# Tuning a nanobody against a DUF6429 domain-containing protein

The target, a DUF6429 domain-containing protein from Pseudomonadota: MPYNRQKMENALLALIGALEFEDGRFWKGYDFDLLNSLHEQGLISQPWSKAKSAYLTPEGLEKAKALAEEMFGGESDL

The starting nanobody: QLQLVESGGGLVQPGGSLRLSCEASGSISGIYTDAWYRQAPGKQRELVAWIRSKGPPYYADSVKGRFTISRDNAKNTVYLQMNSLRPEDTAIYYCAALLREGYPYDVHWGKGTPVTVSS

Here is the predicted structure of the unmutated complex.
Amino acid sequence: MPYNRQKMENALLALIGALEFEDGRFWKGYDFDLLNSLHEQGLISQPWSKAKSAYLTPEGLEKAKALAEEMFGGESDL
Amino acid sequence: QLQLVESGGGLVQPGGSLRLSCEASGSISGIYTDAWYRQAPGKQRELVAWIRSKGPPYYADSVKGRFTISRDNAKNTVYLQMNSLRPEDTAIYYCAALLREGYPYDVHWGKGTPVTVSS
Repeated sequence: MPYNRQKMENALLALIGALEFEDGRFWKGYDFDLLNSLHEQGLISQPWSKAKSAYLTPEGLEKAKALAEEMFGGESDL
Repeated sequence: QLQLVESGGGLVQPGGSLRLSCEASGSISGIYTDAWYRQAPGKQRELVAWIRSKGPPYYADSVKGRFTISRDNAKNTVYLQMNSLRPEDTAIYYCAALLREGYPYDVHWGKGTPVTVSS
């Protein structure tokens, strides 16, 4: 059964936003077709290179962090 | 209260060169990324180049090999050297910066500097 493509793309972007380092760098351990879609939207650098990492664009990082807060934000148990 | 002021735009003939500058002022804490975007009339804004505090700069395929982004940290200024200009490079060029600390992650924009490439 197909799932909502836009929701899957947002979930991936949120996860990238939660796990990025060095001002938007992330490891390319995700579905390649979804990464290509994020690249076509101008949200990440080209995922097809031989490098093991890619980079969120400035607008990509902004959106990724907003989605990460929406999906993964919450109260501390402390 | 980050402010970004672009300069260096203008009218240039095809094949010519321009150097855009974006000076950042105000209180800046933490690490940030600087970028150039452009928007031609009737088109969506597109990323042209960006440079992170660490690592290599990135360029859109349409400008790779012709444009160079660089930073002068002493002057809080980012540059875009544009060579071999073409009529399709005509656009308003916007400086953008991402503040990582002290604010939510969001992109701050300058007012833009127009570039026209025409004979």

The site centred on the target's helical stretch from Pro58 to Lys65, flanked by strand residue Tyr55 and a loop carrying Glu20, Glu22 and Asp23. The binder's framework met target Glu59, CDR2 lay over Tyr55, and CDR3 followed the helix. Numbering is sequential along each chain and follows no antibody scheme.

All structures and outcomes here came from computational prediction, and none was measured. Each mutant was built on and compared with the best design so far, called the template.

## 1. L98W

L98W left predicted affinity about the same. In CDR3, leucine had rested against target Leu61, whereas tryptophan lay on Pro58, Glu59 and Glu62. Binder Tyr37 and Arg45 lost their polar bonds to target Glu59, perhaps offsetting the new packing.

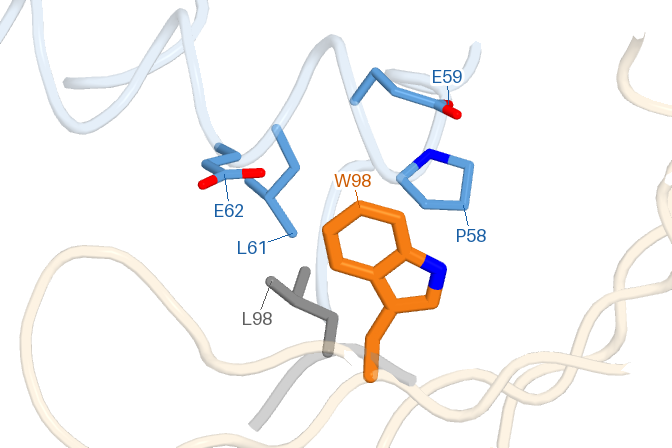
L98W, with the old side chain gray, the new one orange, and target Pro58, Glu59, Leu61 and Glu62 blue. Only one of the repeated predictions is pictured each time, with dashes for its possible hydrogen bonds; the text goes by what most predictions agree on, which may be fewer bonds.

## 2. V107L

V107L ranked better and became the template. This CDR3 position kept its backbone hydrogen bond to target Glu62 and its packing on Pro58 and Glu59, but stopped packing against Glu62. Leucine may have fitted more snugly, though no new contact explained the gain.

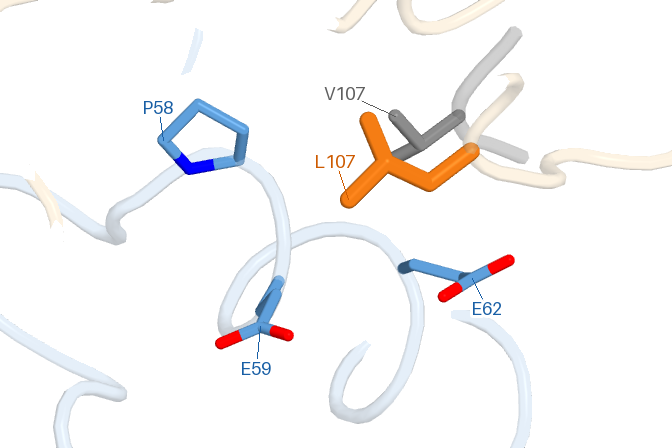
V107L beside target Pro58, Glu59 and Glu62.

## 3. Y103R and D106T

With Y103R and D106T in CDR3, computed binding went up, and both were carried forward. Binder Tyr103 had lacked a steady partner, while arginine formed a salt bridge with target Glu69 and a hydrogen bond to the Gly74 backbone. Binder position 106 still only grazed target Glu62, but no longer brought a like charge. Either replacement could have helped on this acidic surface.

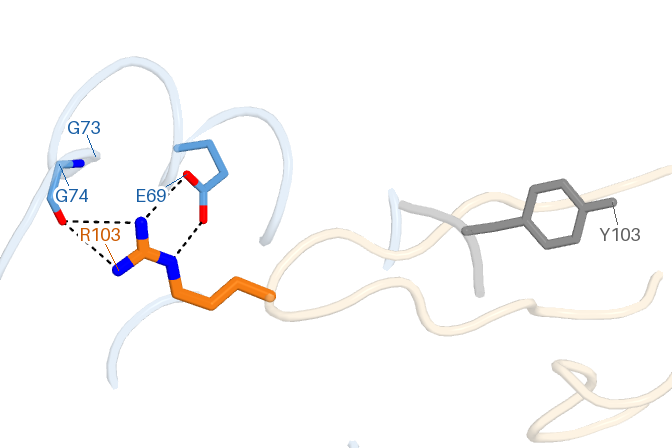
Y103R, with the old binder laid onto the new pose, near target Glu69, Gly73 and Gly74.

## 4. R52N, Y58F and T106V

Combining R52N, Y58F and T106V made little difference to the ranking, so the template stayed. Binder position 52 traded packing on target Tyr55 for a hydrogen bond to the Asp23 backbone. Binder Phe58 settled against target Ser45 and Tyr55, while binder Trp50 lost Tyr55 and Leu56, so the changes may have cancelled. Binder position 106 remained peripheral.

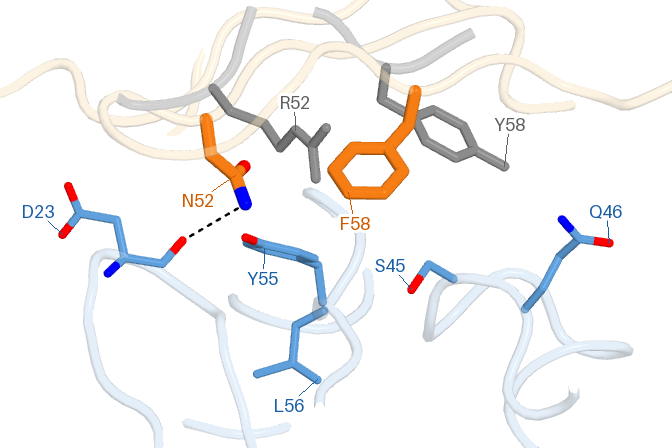
R52N and Y58F among target Asp23, Ser45, Gln46, Tyr55 and Leu56.

## 5. Y58T and Y105L

The modelled interaction held level with Y58T and Y105L, and neither was kept. Binder Thr58 gave up tyrosine's faint contacts with target Ser45 and Gln46. Binder Leu105 retained target Lys65 but not Leu61, which binder Tyr32 picked up, possibly compensating.

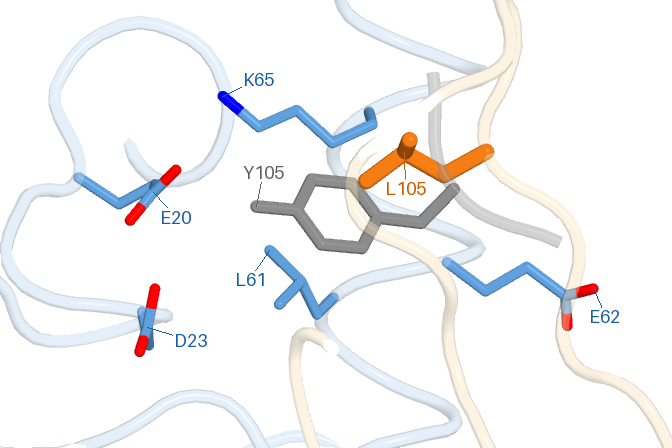
Y105L with target Glu20, Asp23, Leu61, Glu62 and Lys65.

## 6. R52S

R52S ranked alongside the template and was not adopted. Arginine had leaned on target Tyr55, whereas the short serine made no lasting contact. That packing was apparently dispensable in this background.

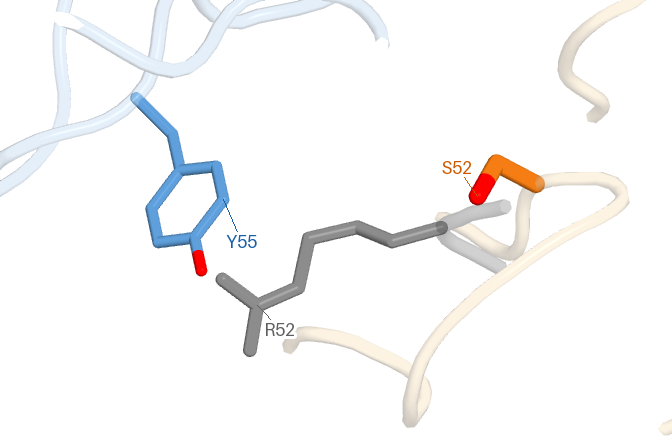
R52S next to target Tyr55.

## 7. T33I

Computed binding was essentially unchanged by T33I, and the template stood. The CDR1 threonine had no steady contact, and isoleucine only brushed target Asp23, Pro58 and Leu61, probably burying too little surface to matter.

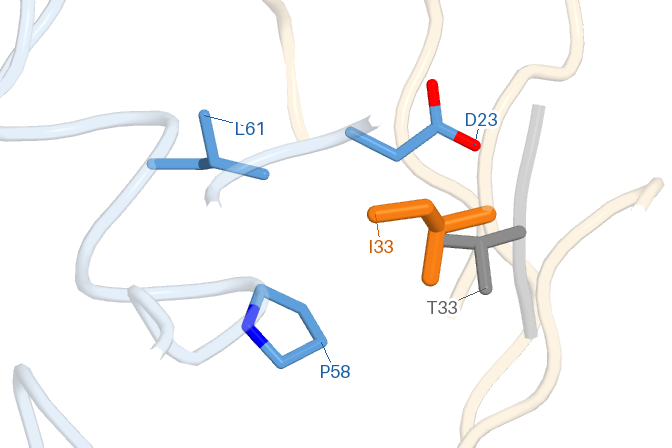
T33I near target Asp23, Pro58 and Leu61.

## 8. Y58N

Predicted affinity increased with Y58N, which joined the template. This CDR2 position swapped glancing contacts with target Ser45 and Gln46 for an equally light one with Tyr55. Elsewhere, binder Trp50 lost some packing and binder Ser53 lost its hydrogen bond to target Asp23. The contacts did not explain the improvement.

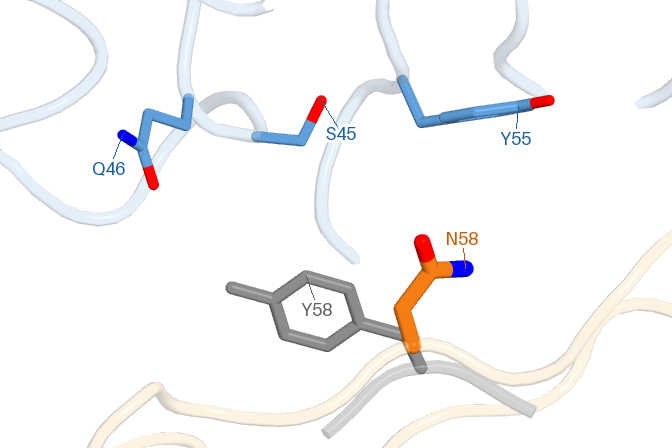
Y58N beside target Ser45, Gln46 and Tyr55.

## 9. R52F

R52F made the modelled interaction much weaker and was set aside. The ring lay against target Asp23, Gly24 and Tyr55, but could not donate arginine's hydrogen bond to the Glu22 backbone. Farther away, binder Arg45 lost its salt bridge to target Glu59, and binder Arg103 lost its bond to target Gly74. Since serine had been tolerated earlier, this wider disturbance seemed a likelier cause than removing arginine.

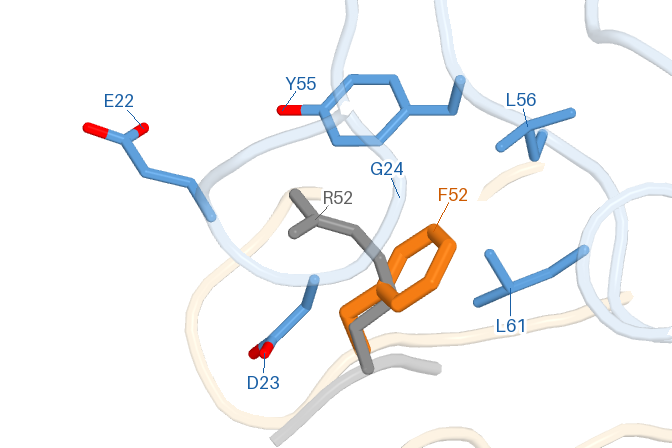
R52F among target Glu22, Asp23, Gly24, Tyr55, Leu56 and Leu61.

## 10. Y32A, R52F and P104G

The modelled interface improved with Y32A, R52F and P104G, and this mutant became the template. Binder Phe52 rested on target Tyr55, this time without costing the framework its salt bridge. Like their predecessors, binder Ala32 touched target Asp23 and binder Gly104 skimmed target Lys65. Binder Tyr105 gained packing on target Asp23. A smaller CDR1 side chain or a more flexible CDR3 may have accommodated the phenylalanine, but neither was tested separately.

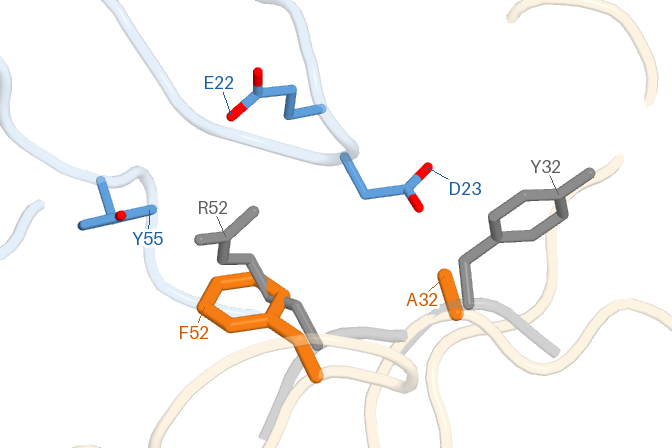
R52F and Y32A with target Glu22, Asp23 and Tyr55.

## 11. L107R

L107R sent computed binding sharply down, so leucine stayed. Arginine formed salt bridges with target Glu59 and Glu62, but Glu59 lost its bridge to binder Arg45, its backbone bond to binder Tyr37 and its packing with binder Trp109. The new charge seemed to compete for a residue the framework already served well.

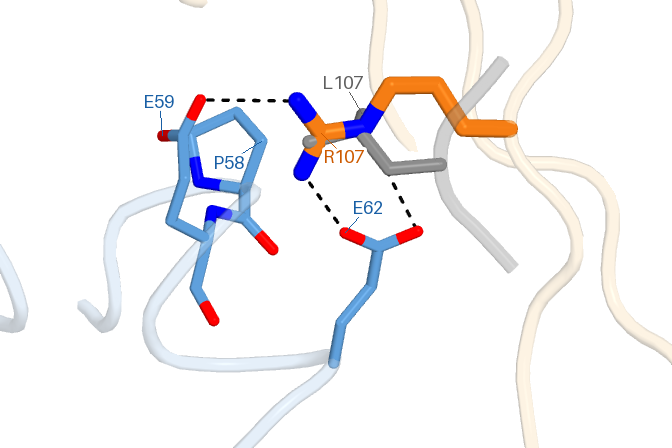
L107R beside target Pro58, Glu59 and Glu62.

## 12. I28V

I28V had no appreciable effect on predicted affinity, leaving the template as it was. Neither side chain at this CDR1 position engaged the target.

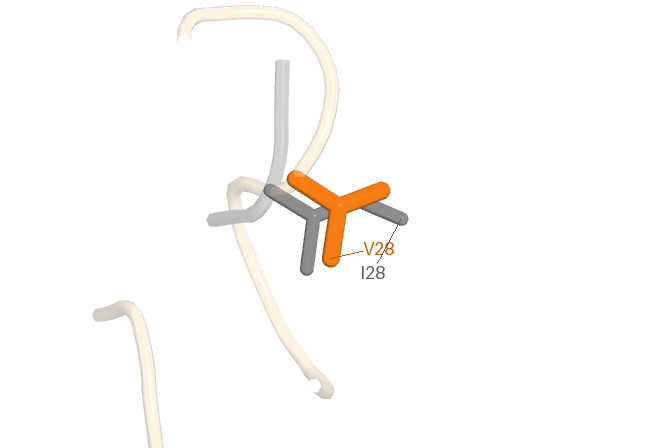
I28V, with no target residue close enough to draw.

## 13. W50V, Y105H and L107Q

The mutant carrying W50V, Y105H and L107Q ranked far worse and was dropped. Binder Val50 still touched target Pro58, and binder His105 kept the hydrogen bond to target Asp23 but lost Lys65. Target Glu59 lost its packing against binder position 107, Tyr37 and Trp109. Thinner nonpolar cover over the helix was a plausible cause, though no single replacement could be blamed.

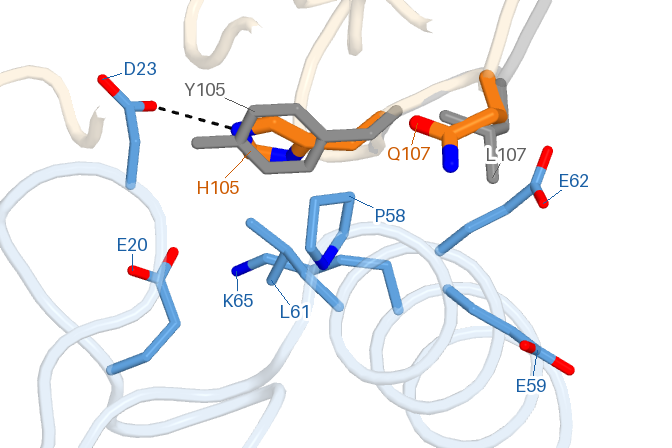
Y105H and L107Q with target Glu20, Asp23, Pro58, Glu59, Leu61, Glu62 and Lys65.

## 14. K54G and E101V

With K54G and E101V, computed binding stayed about level, and neither was retained. These CDR2 and CDR3 positions had no steady target contact before or after, so their charges probably mattered little.

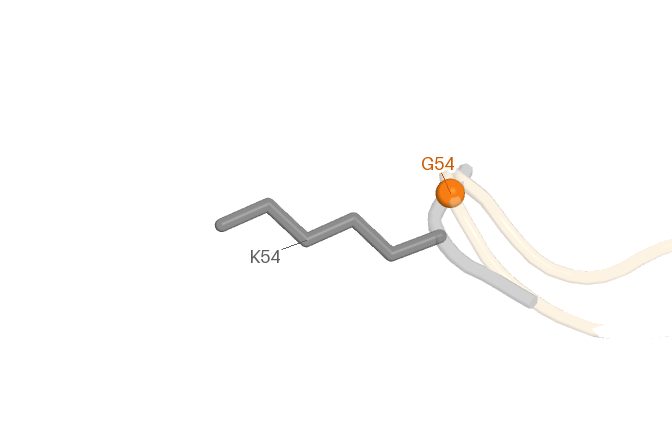
K54G, with no target residue near enough to show.

## 15. L98W

On the current template, L98W decreased predicted affinity greatly and was discarded. Leucine had contacted target Pro58 and Leu61, while tryptophan kept only Pro58. Binder Tyr37 and Arg45 lost their bonds to target Glu59, as in the first mutant. This time the ring gained no packing on target Glu59 or Glu62, and binder Leu107 came off target Pro58, which may explain the different outcome.

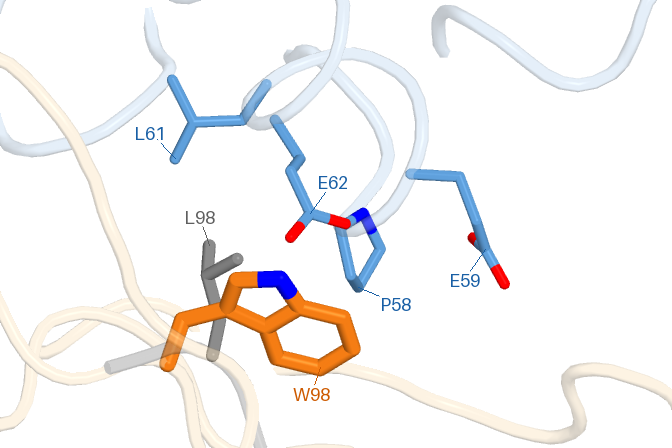
L98W against target Pro58, Glu59, Leu61 and Glu62.

## 16. I28V, D34M, P57T and L98V

Together, I28V, D34M, P57T and L98V made the modelled interaction stronger, and all were kept. Of these binder residues, only Val98 touched the target, preserving leucine's contacts with Pro58 and Leu61. Binder Tyr37 gained packing on target Pro58, while binder Trp50 reached target Ser45 and hydrogen-bonded to the Leu56 backbone. The smaller valine may have allowed closer seating, but the other replacements could have acted indirectly.

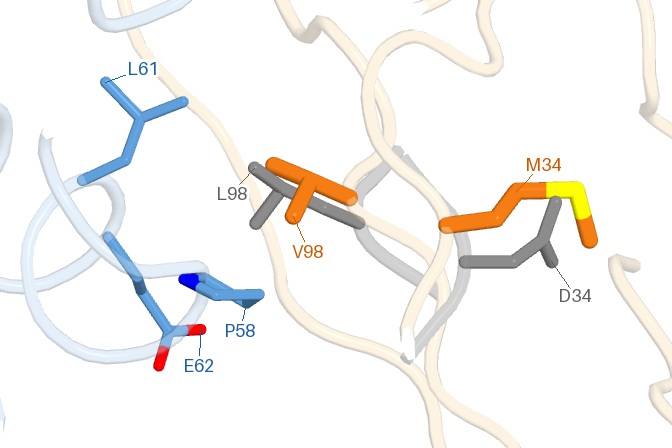
L98V and D34M with target Pro58, Leu61 and Glu62.

## What the predictions favored

Mutant 16 was the best design and ranked far better than the start. It carried I28V, Y32A, D34M, R52F, P57T, Y58N, L98V, Y103R, P104G, D106T and V107L.

Its sequence: QLQLVESGGGLVQPGGSLRLSCEASGSVSGIATMAWYRQAPGKQRELVAWIFSKGPTNYADSVKGRFTISRDNAKNTVYLQMNSLRPEDTAIYYCAAVLREGRGYTLHWGKGTPVTVSS

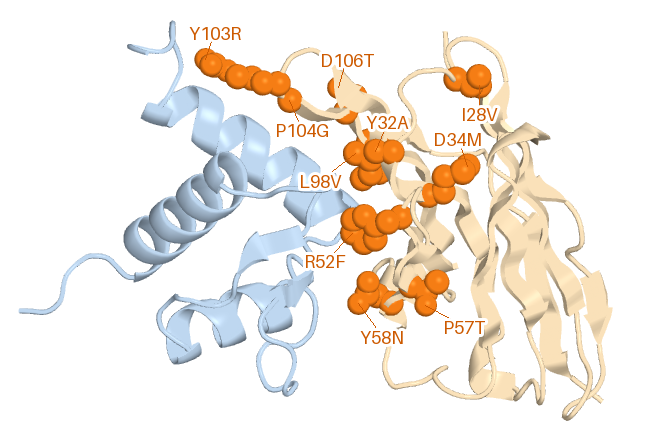
The final complex, with the target pale blue, the binder pale orange and side chains that differ from the start as orange spheres.

The predictions favored a close fit around target Pro58 and Glu59, supplied by the binder's aromatic Tyr37, Trp50 and Trp109, nonpolar Leu47 and positively charged Arg45. Beside them, modest aliphatic side chains suited binder positions 98 and 107.

Around that core, the best design met acidic target residues with arginines, pairing binder Arg100 with Asp23 and binder Arg103 with Glu69, and kept binder position 106 neutral. Binder Tyr105 spanned target Asp23, Leu61 and Lys65. Near target Tyr55, asparagine was preferred to tyrosine at binder position 58, while binder Phe52 was favored only in company with Ala32 and Gly104.

The models argued against tryptophan at binder position 98, arginine at 107, and disturbing the framework's hold on target Glu59. Every large predicted loss involved lost Glu59 contacts, although the first mutant showed that such losses could sometimes be absorbed.